# Fitting a minibinder to a ferritin-like protein

A phenylalanine projects from a helix of our target, a bacterial ferritin-like diiron domain-containing protein. It belongs to a site of largely nonpolar helix and loop surfaces, dotted with histidines and an arginine.

Target sequence: MHSVTLDHDTAAKRNDNMTRYTFDKQAVLAVLNRILEAELTGVVKYTHFSFMIFGLNRLPLVTWFREQANESLLHAHEVGEMITNIGESPSFALDSLKVGAESQDTMEILRASLAHEEHALSLYRELVDLVKDKSIMLEEFARKMIATEEMHCGEVDKMIRQPGL

Starting binder, a helical miniprotein of 77 residues: GKDFFEVLIDLYEKHLDENPDLTDEEKRFLLDDLYDQYSKLISHFPEMAPRREYYEDRLREAFENNGFDFDEFLKEQ

Modelled complex:
Amino acid sequence: MHSVTLDHDTAAKRNDNMTRYTFDKQAVLAVLNRILEAELTGVVKYTHFSFMIFGLNRLPLVTWFREQANESLLHAHEVGEMITNIGESPSFALDSLKVGAESQDTMEILRASLAHEEHALSLYRELVDLVKDKSIMLEEFARKMIATEEMHCGEVDKMIRQPGL
Amino acid sequence: GKDFFEVLIDLYEKHLDENPDLTDEEKRFLLDDLYDQYSKLISHFPEMAPRREYYEDRLREAFENNGFDFDEFLKEQ
């Protein structure tokens, strides 16, 4: 008599459990996947930039770009952990990836690097706005990443600043 | 469209194809680097597992097209 009714009631209870988060889960998931895409894009872009460096500054810049690619991979893992912690699965699509200009101009490469870091930074700031006072885990994660990305922007900016004479 | 690792493999293959004058040591360094990134990705993202055989077929092709035995490489890892 009640089996069909109980099945419907059980489904409704599962939906209530999925709304226990105090943040907008769909908005947060969307931003986390955009961040994941940005970090995975960073692996590809920094690897590509390391192939494109020529001239007297090659060795230290190649080393730096390879370190950035490795760090982006670690950040991608951390973002993936955040996504699974809220009960979702990470996306590995790179729908917005553009293989950049084939420039070997070091300054163009550094400016593209800065633009990439600033884009990632803006996404982490968006995440803070969505989760502030609503999730300690996500807020602490986002604030840690903002500090890291601000340091990266500063480092690239120092490389771009030509002291002139 | 392509997933992240397909894009990454394509990047390395394109670079190797466009630079045929690389030495065997330079080619091997690039392929070691590609595998290292794969190894970290597959260990960190279980969601990649359904495509593991496909990715490893692509890696084998990249190594062997550049003159390296992928099975011998794996024994060294």

Every structure and binding outcome here is computed, and none is measured. Each round makes substitutions in the current lead, the best binder so far, and is judged against it.

## Round 1

Does H44->W improve recognition of the target? Yes, predicted recognition improves greatly. On binder helix 2, H44 touches and hydrogen-bonds to target H77. Tryptophan gives up that bond but lies against target L73, L74 and H77, while binder K40 loses L73. A larger, more hydrophobic ring probably suits this leucine patch. W44 is carried forward.

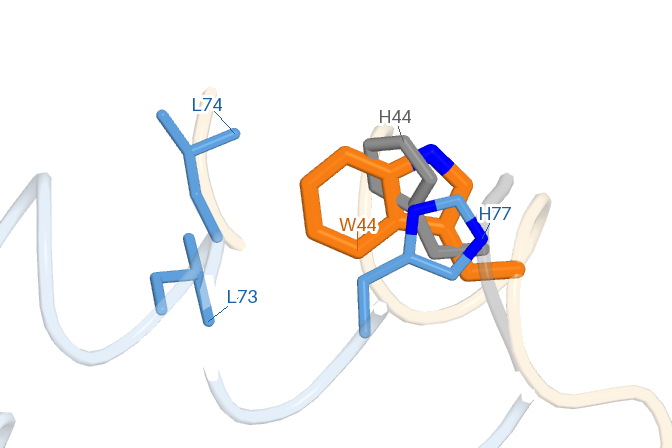
H44->W beside target L73, L74 and H77, with the old side chain gray, the new one orange and target residues blue. Only one of the repeated predictions is pictured each time, with dashes for its possible hydrogen bonds; some don't hold up in repeat predictions, and the text doesn't count them.

## Round 2

Do L11->T and F45->L leave binding better or worse? Far worse, the prediction says. On binder helix 1, L11 nestles against target V44, T47, H48 and F51, whereas the shorter, polar threonine only grazes the surface. In a binder loop, L45 keeps target F92 but loses P90. Both substitutions shed nonpolar contact, so either could be responsible.

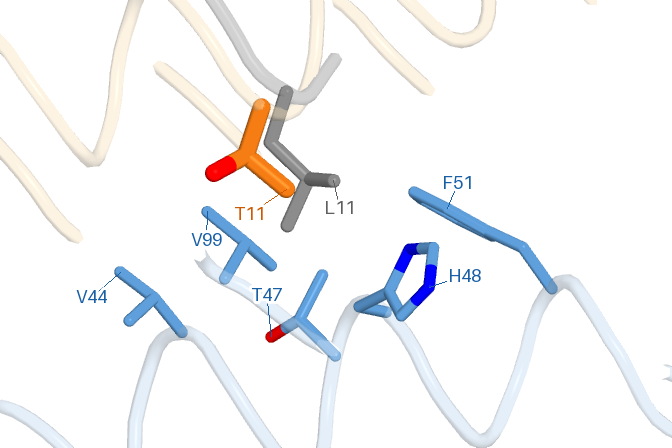
L11->T near target V44, T47, H48, F51 and V99.

## Round 3

If the binder carried L11->R and E47->K, would binding get stronger? No, it is expected to weaken. R11 hydrogen-bonds to target H48 and retains F51, but leaves V44 and T47. On binder helix 3, K47 trades packing against target P90 and F92 for a hydrogen bond to the P90 backbone. The new bonds apparently cannot repay the lost packing.

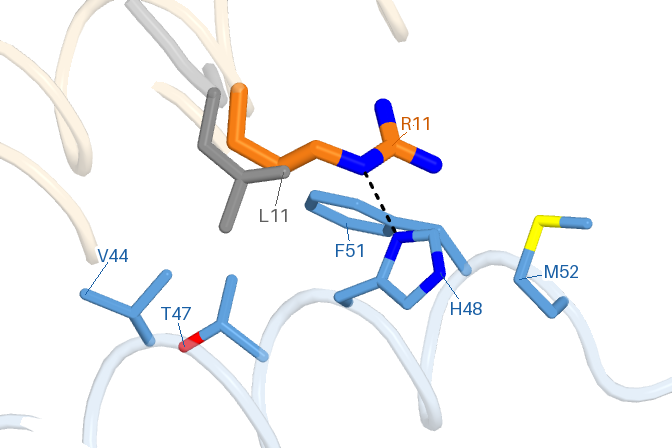
L11->R near target V44, T47, H48, F51 and M52.

## Round 4

Should Y12->W with W44->Q be avoided? Yes, predicted binding drops sharply. On binder helix 1, Y12 touches target T47 and F51, but W12 keeps only T47. Glutamine at 44 abandons target L73 and L74, merely brushing H77, G80 and E81, and the binder shifts position. Uncovering those leucines is a plausible cost, though W12 may contribute too.

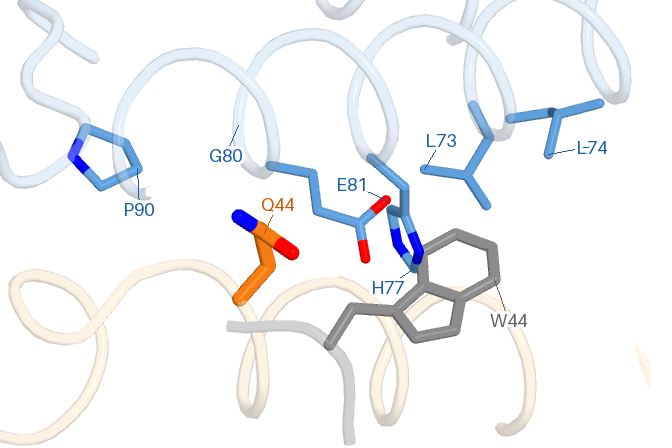
W44->Q with target L73, L74, H77, G80, E81 and P90.

## Round 5

Does V7->I compromise binding? No, in the model it roughly matches the current lead. On binder helix 1, isoleucine keeps valine's contacts with target V44 and L94 and also reaches L97 and V99. The extra carbon fits, but extra contact brings no clear gain, and V7 stays.

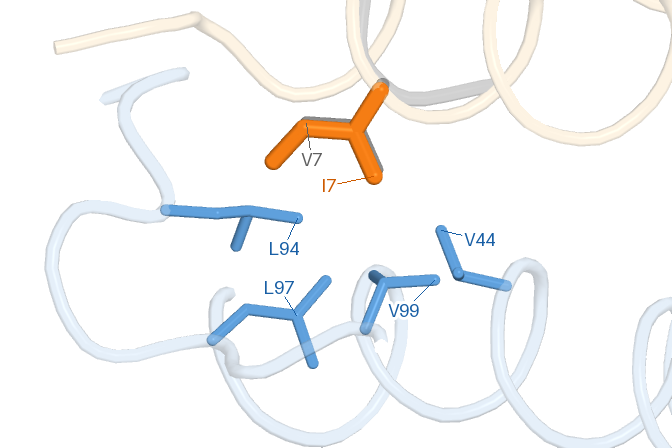
V7->I among target V44, L94, L97 and V99.

## Round 6

Do L8->F and H15->M, both on binder helix 1, improve recognition? No, predicted recognition worsens. F8 keeps target V43 but exchanges V44 for T47, while M15 touches target F51 as histidine did. Farther away, binder Q37, F45 and E47 lose contacts, and K2 and K14 gain some. The bulkier ring may disturb the fit, although its effect is not isolated.

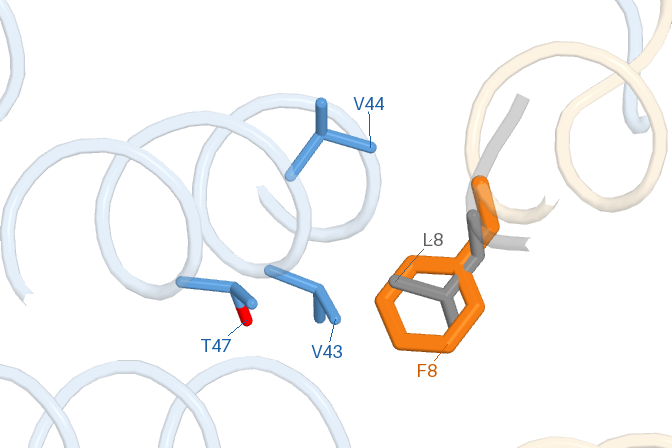
L8->F beside target V43, V44 and T47.

## Round 7

With Q37->F and W44->F, is binding better or worse? Better, by prediction. On binder helix 2, Q37 touches only target L73, whereas F37 spreads across V43, A69, N70 and L73. F44 keeps tryptophan's partners, target L73, L74 and H77. The broader nonpolar coverage at 37 is a likely explanation, but the substitutions arrive together. Both enter the current lead.

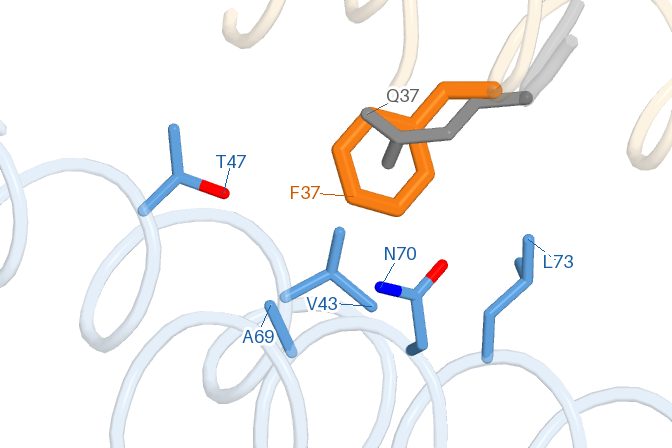
Q37->F near target V43, T47, A69, N70 and L73.

## Round 8

Would K14->F and H15->Q strengthen binding? No, it is predicted to weaken greatly. In the current lead, binder K14 has no stable partner, and its helix 1 neighbor H15 rests on target F51. The variant cannot be placed reliably on the target, so there are no new contacts to explain the result.

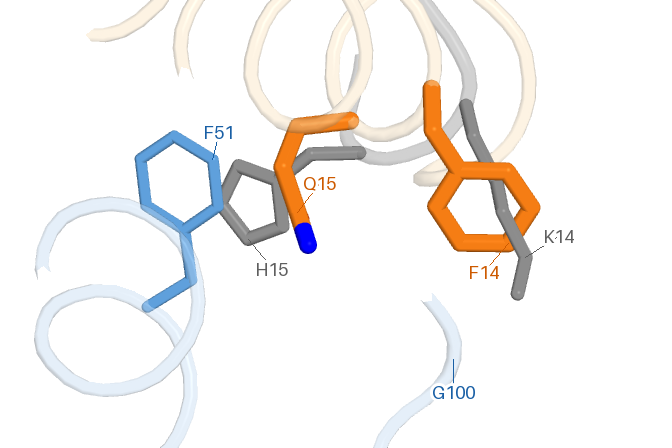
K14->F and H15->Q, laid onto the earlier design's pose, near target F51 and G100.

## Round 9

Should E47->L be avoided? Not necessarily, since its predicted effect is neutral. On binder helix 3, leucine touches target P90 just as glutamate does. The negative charge therefore seems dispensable, and a nonpolar replacement offers no evident advantage. E47 stays.

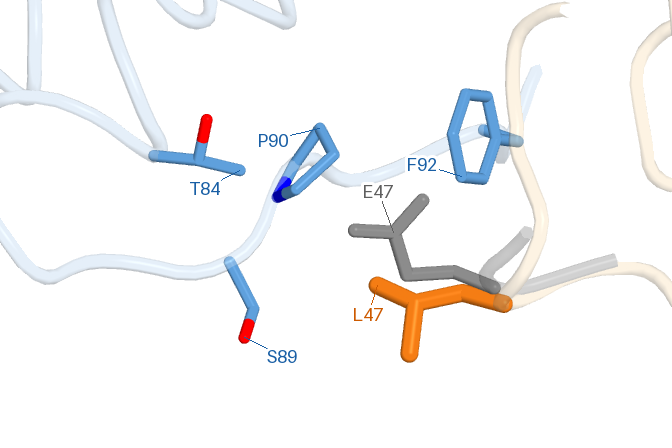
E47->L near target T84, S89, P90 and F92.

## Round 10

Do D3->T and Y54->L compromise binding? No, they bring a predicted improvement. In the binder's opening loop, D3 lies against target F92, while T3 only skims F92 and A93. Position 54, on binder helix 3, has no lasting target contact before or after. Meanwhile, binder F4 gains target L73 and F37 loses it. These contacts do not explain the gain. Both substitutions are kept.

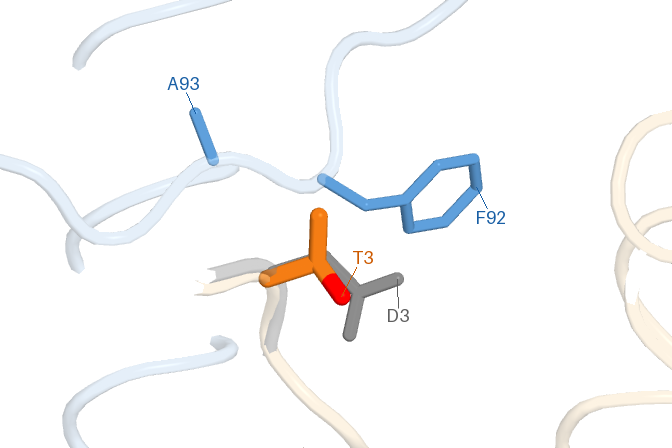
D3->T beside target F92 and A93.

## Round 11

Do D33->W and F44->Y improve recognition? No, computed recognition is about unchanged. On binder helix 2, W33 replaces a salt bridge to target R66 with packing on T47 and R66 and a hydrogen bond to N70, which binder K40 stops bonding to. Y44 keeps target L73 and H77 but loses L74. Gains and losses may cancel, and neither substitution is adopted.

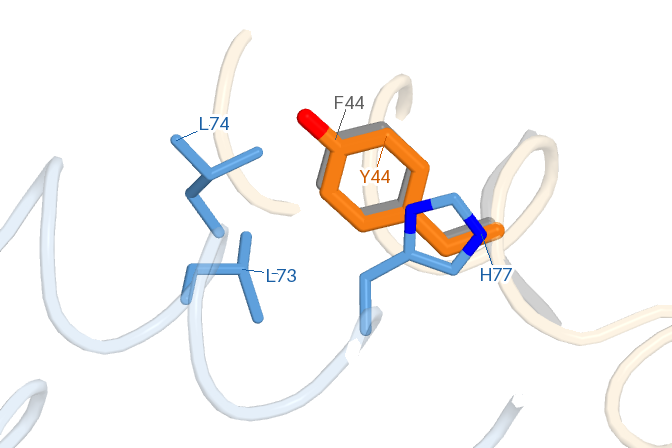
F44->Y beside target L73, L74 and H77.

## Round 12

Do F4->A and F44->P leave binding better or worse? Far worse, in the model. On binder helix 1, F4 contacts target L40, V43, V44, L73 and L94 and makes a backbone hydrogen bond with F92. Alanine retains only L40. P44 keeps only target H77, and proline may also distort helix 2. Losing either aromatic ring could be costly.

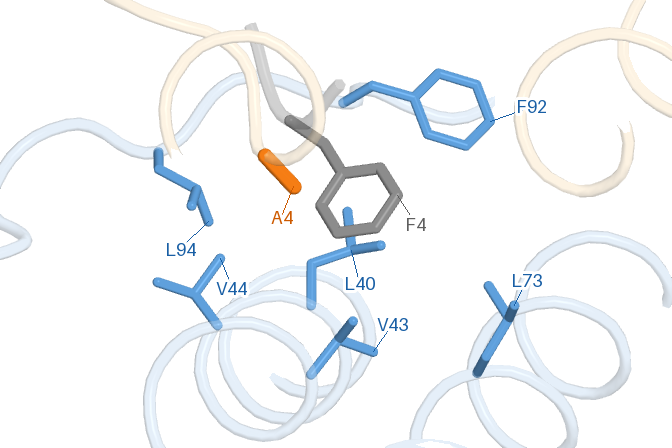
F4->A among target L40, V43, V44, L73, F92 and L94.

## Round 13

If the binder carried F29->K and M48->R, would it bind more strongly? No, predicted binding weakens. On binder helix 2, F29 lies against target R66, but lysine finds no steady partner, perhaps because like charges repel. On helix 3, R48 still touches target F92, though a charged group may suit that ring less well than methionine does.

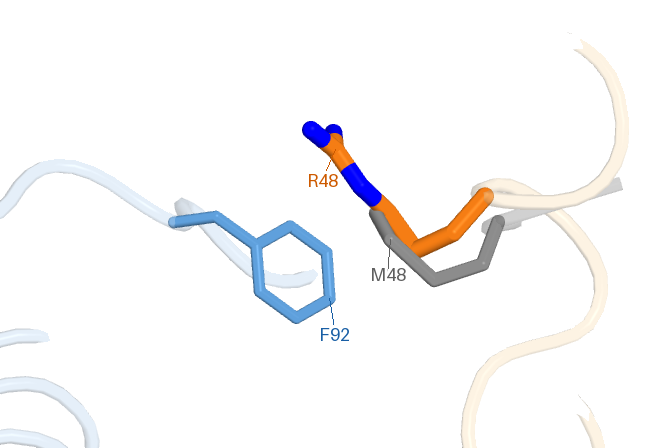
M48->R beside target F92.

## Round 14

Should F29->Y with F37->A be avoided? Yes, modelled binding falls steeply. Binder Y29 adds contacts with target T47 and F51 and a hydrogen bond to R66. A37, however, gives up target V43, A69 and N70 and touches only L73. The binder shifts, and its F4 loses target V43, V44 and the backbone bond to F92. This suggests, without proving, that F37 helps seat the binder.

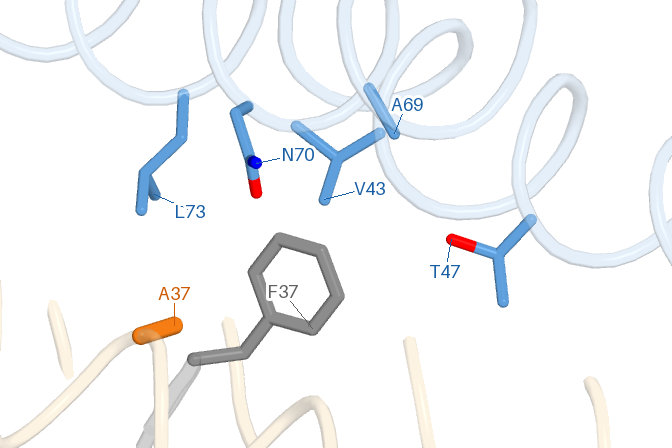
F37->A near target V43, T47, A69, N70 and L73.

## Round 15

Do K40->D and F44->L compromise binding? Yes, the prediction is that they do. On binder helix 2, K40 hydrogen-bonds to target N70 and leans on L73, while the short aspartate loses the bond and scarcely reaches L73. L44 keeps target L73 and H77 and adds a backbone hydrogen bond to H77, but loses L74. Reduced reach at either position could be the cause.

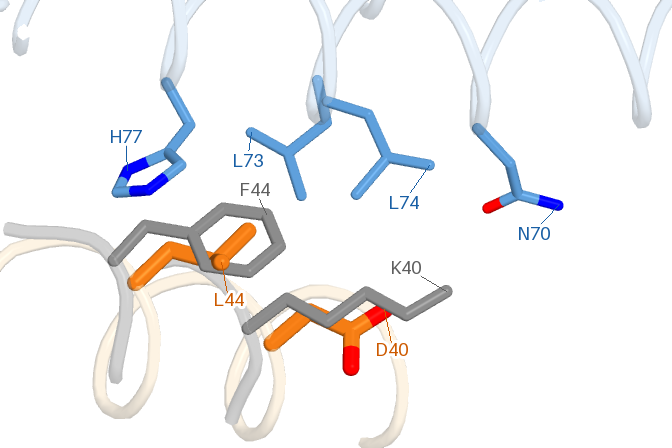
K40->D and F44->L near target N70, L73, L74 and H77.

## What this target wants

The best design overall comes from round 10 and differs from the start by D3->T, H44->F, Q37->F and Y54->L. Its interface is modelled with confidence, and it is predicted to bind far better than the starting binder.

Final sequence: GKTFFEVLIDLYEKHLDENPDLTDEEKRFLLDDLYDFYSKLISFFPEMAPRRELYEDRLREAFENNGFDFDEFLKEQ

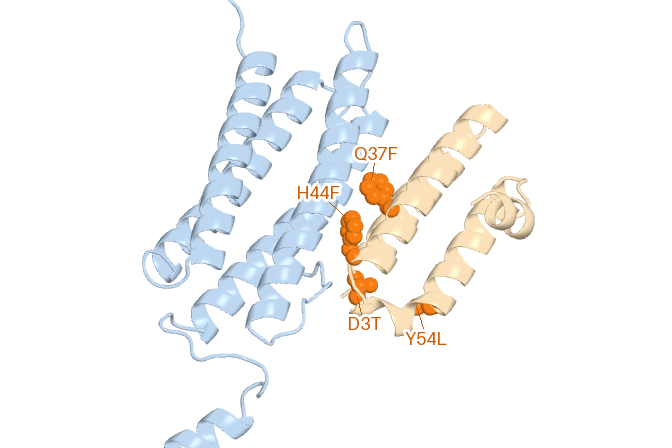
The final complex, with the target pale blue, the binder pale orange and side chains that differ from the start as orange spheres.

The predictions favor broad nonpolar coverage. On binder helix 1, that means F4 against the patch around target V43, V44 and L94, valine or isoleucine at 7, and leucines at 8 and 11. Binder L11, Y12 and H15 gather around target F51.

On helix 2, they favor phenylalanine at 37, over target V43, A69 and N70, and a large aromatic ring at 44, over target L73 and H77. Binder F29 beside target R66, K40 reaching N70, and F45 and M48 against F92 complete the favored arrangement. Position 47 accepts glutamate or leucine. T3 and L54 are favored as a pair, for unclear reasons.

The predictions discourage shrinking the binder's nonpolar side chains at 4, 11, 37 and 44 to small or polar ones, placing proline at 44, and trading packing for charged groups. Most of these warnings come from paired substitutions, so each position's share remains uncertain.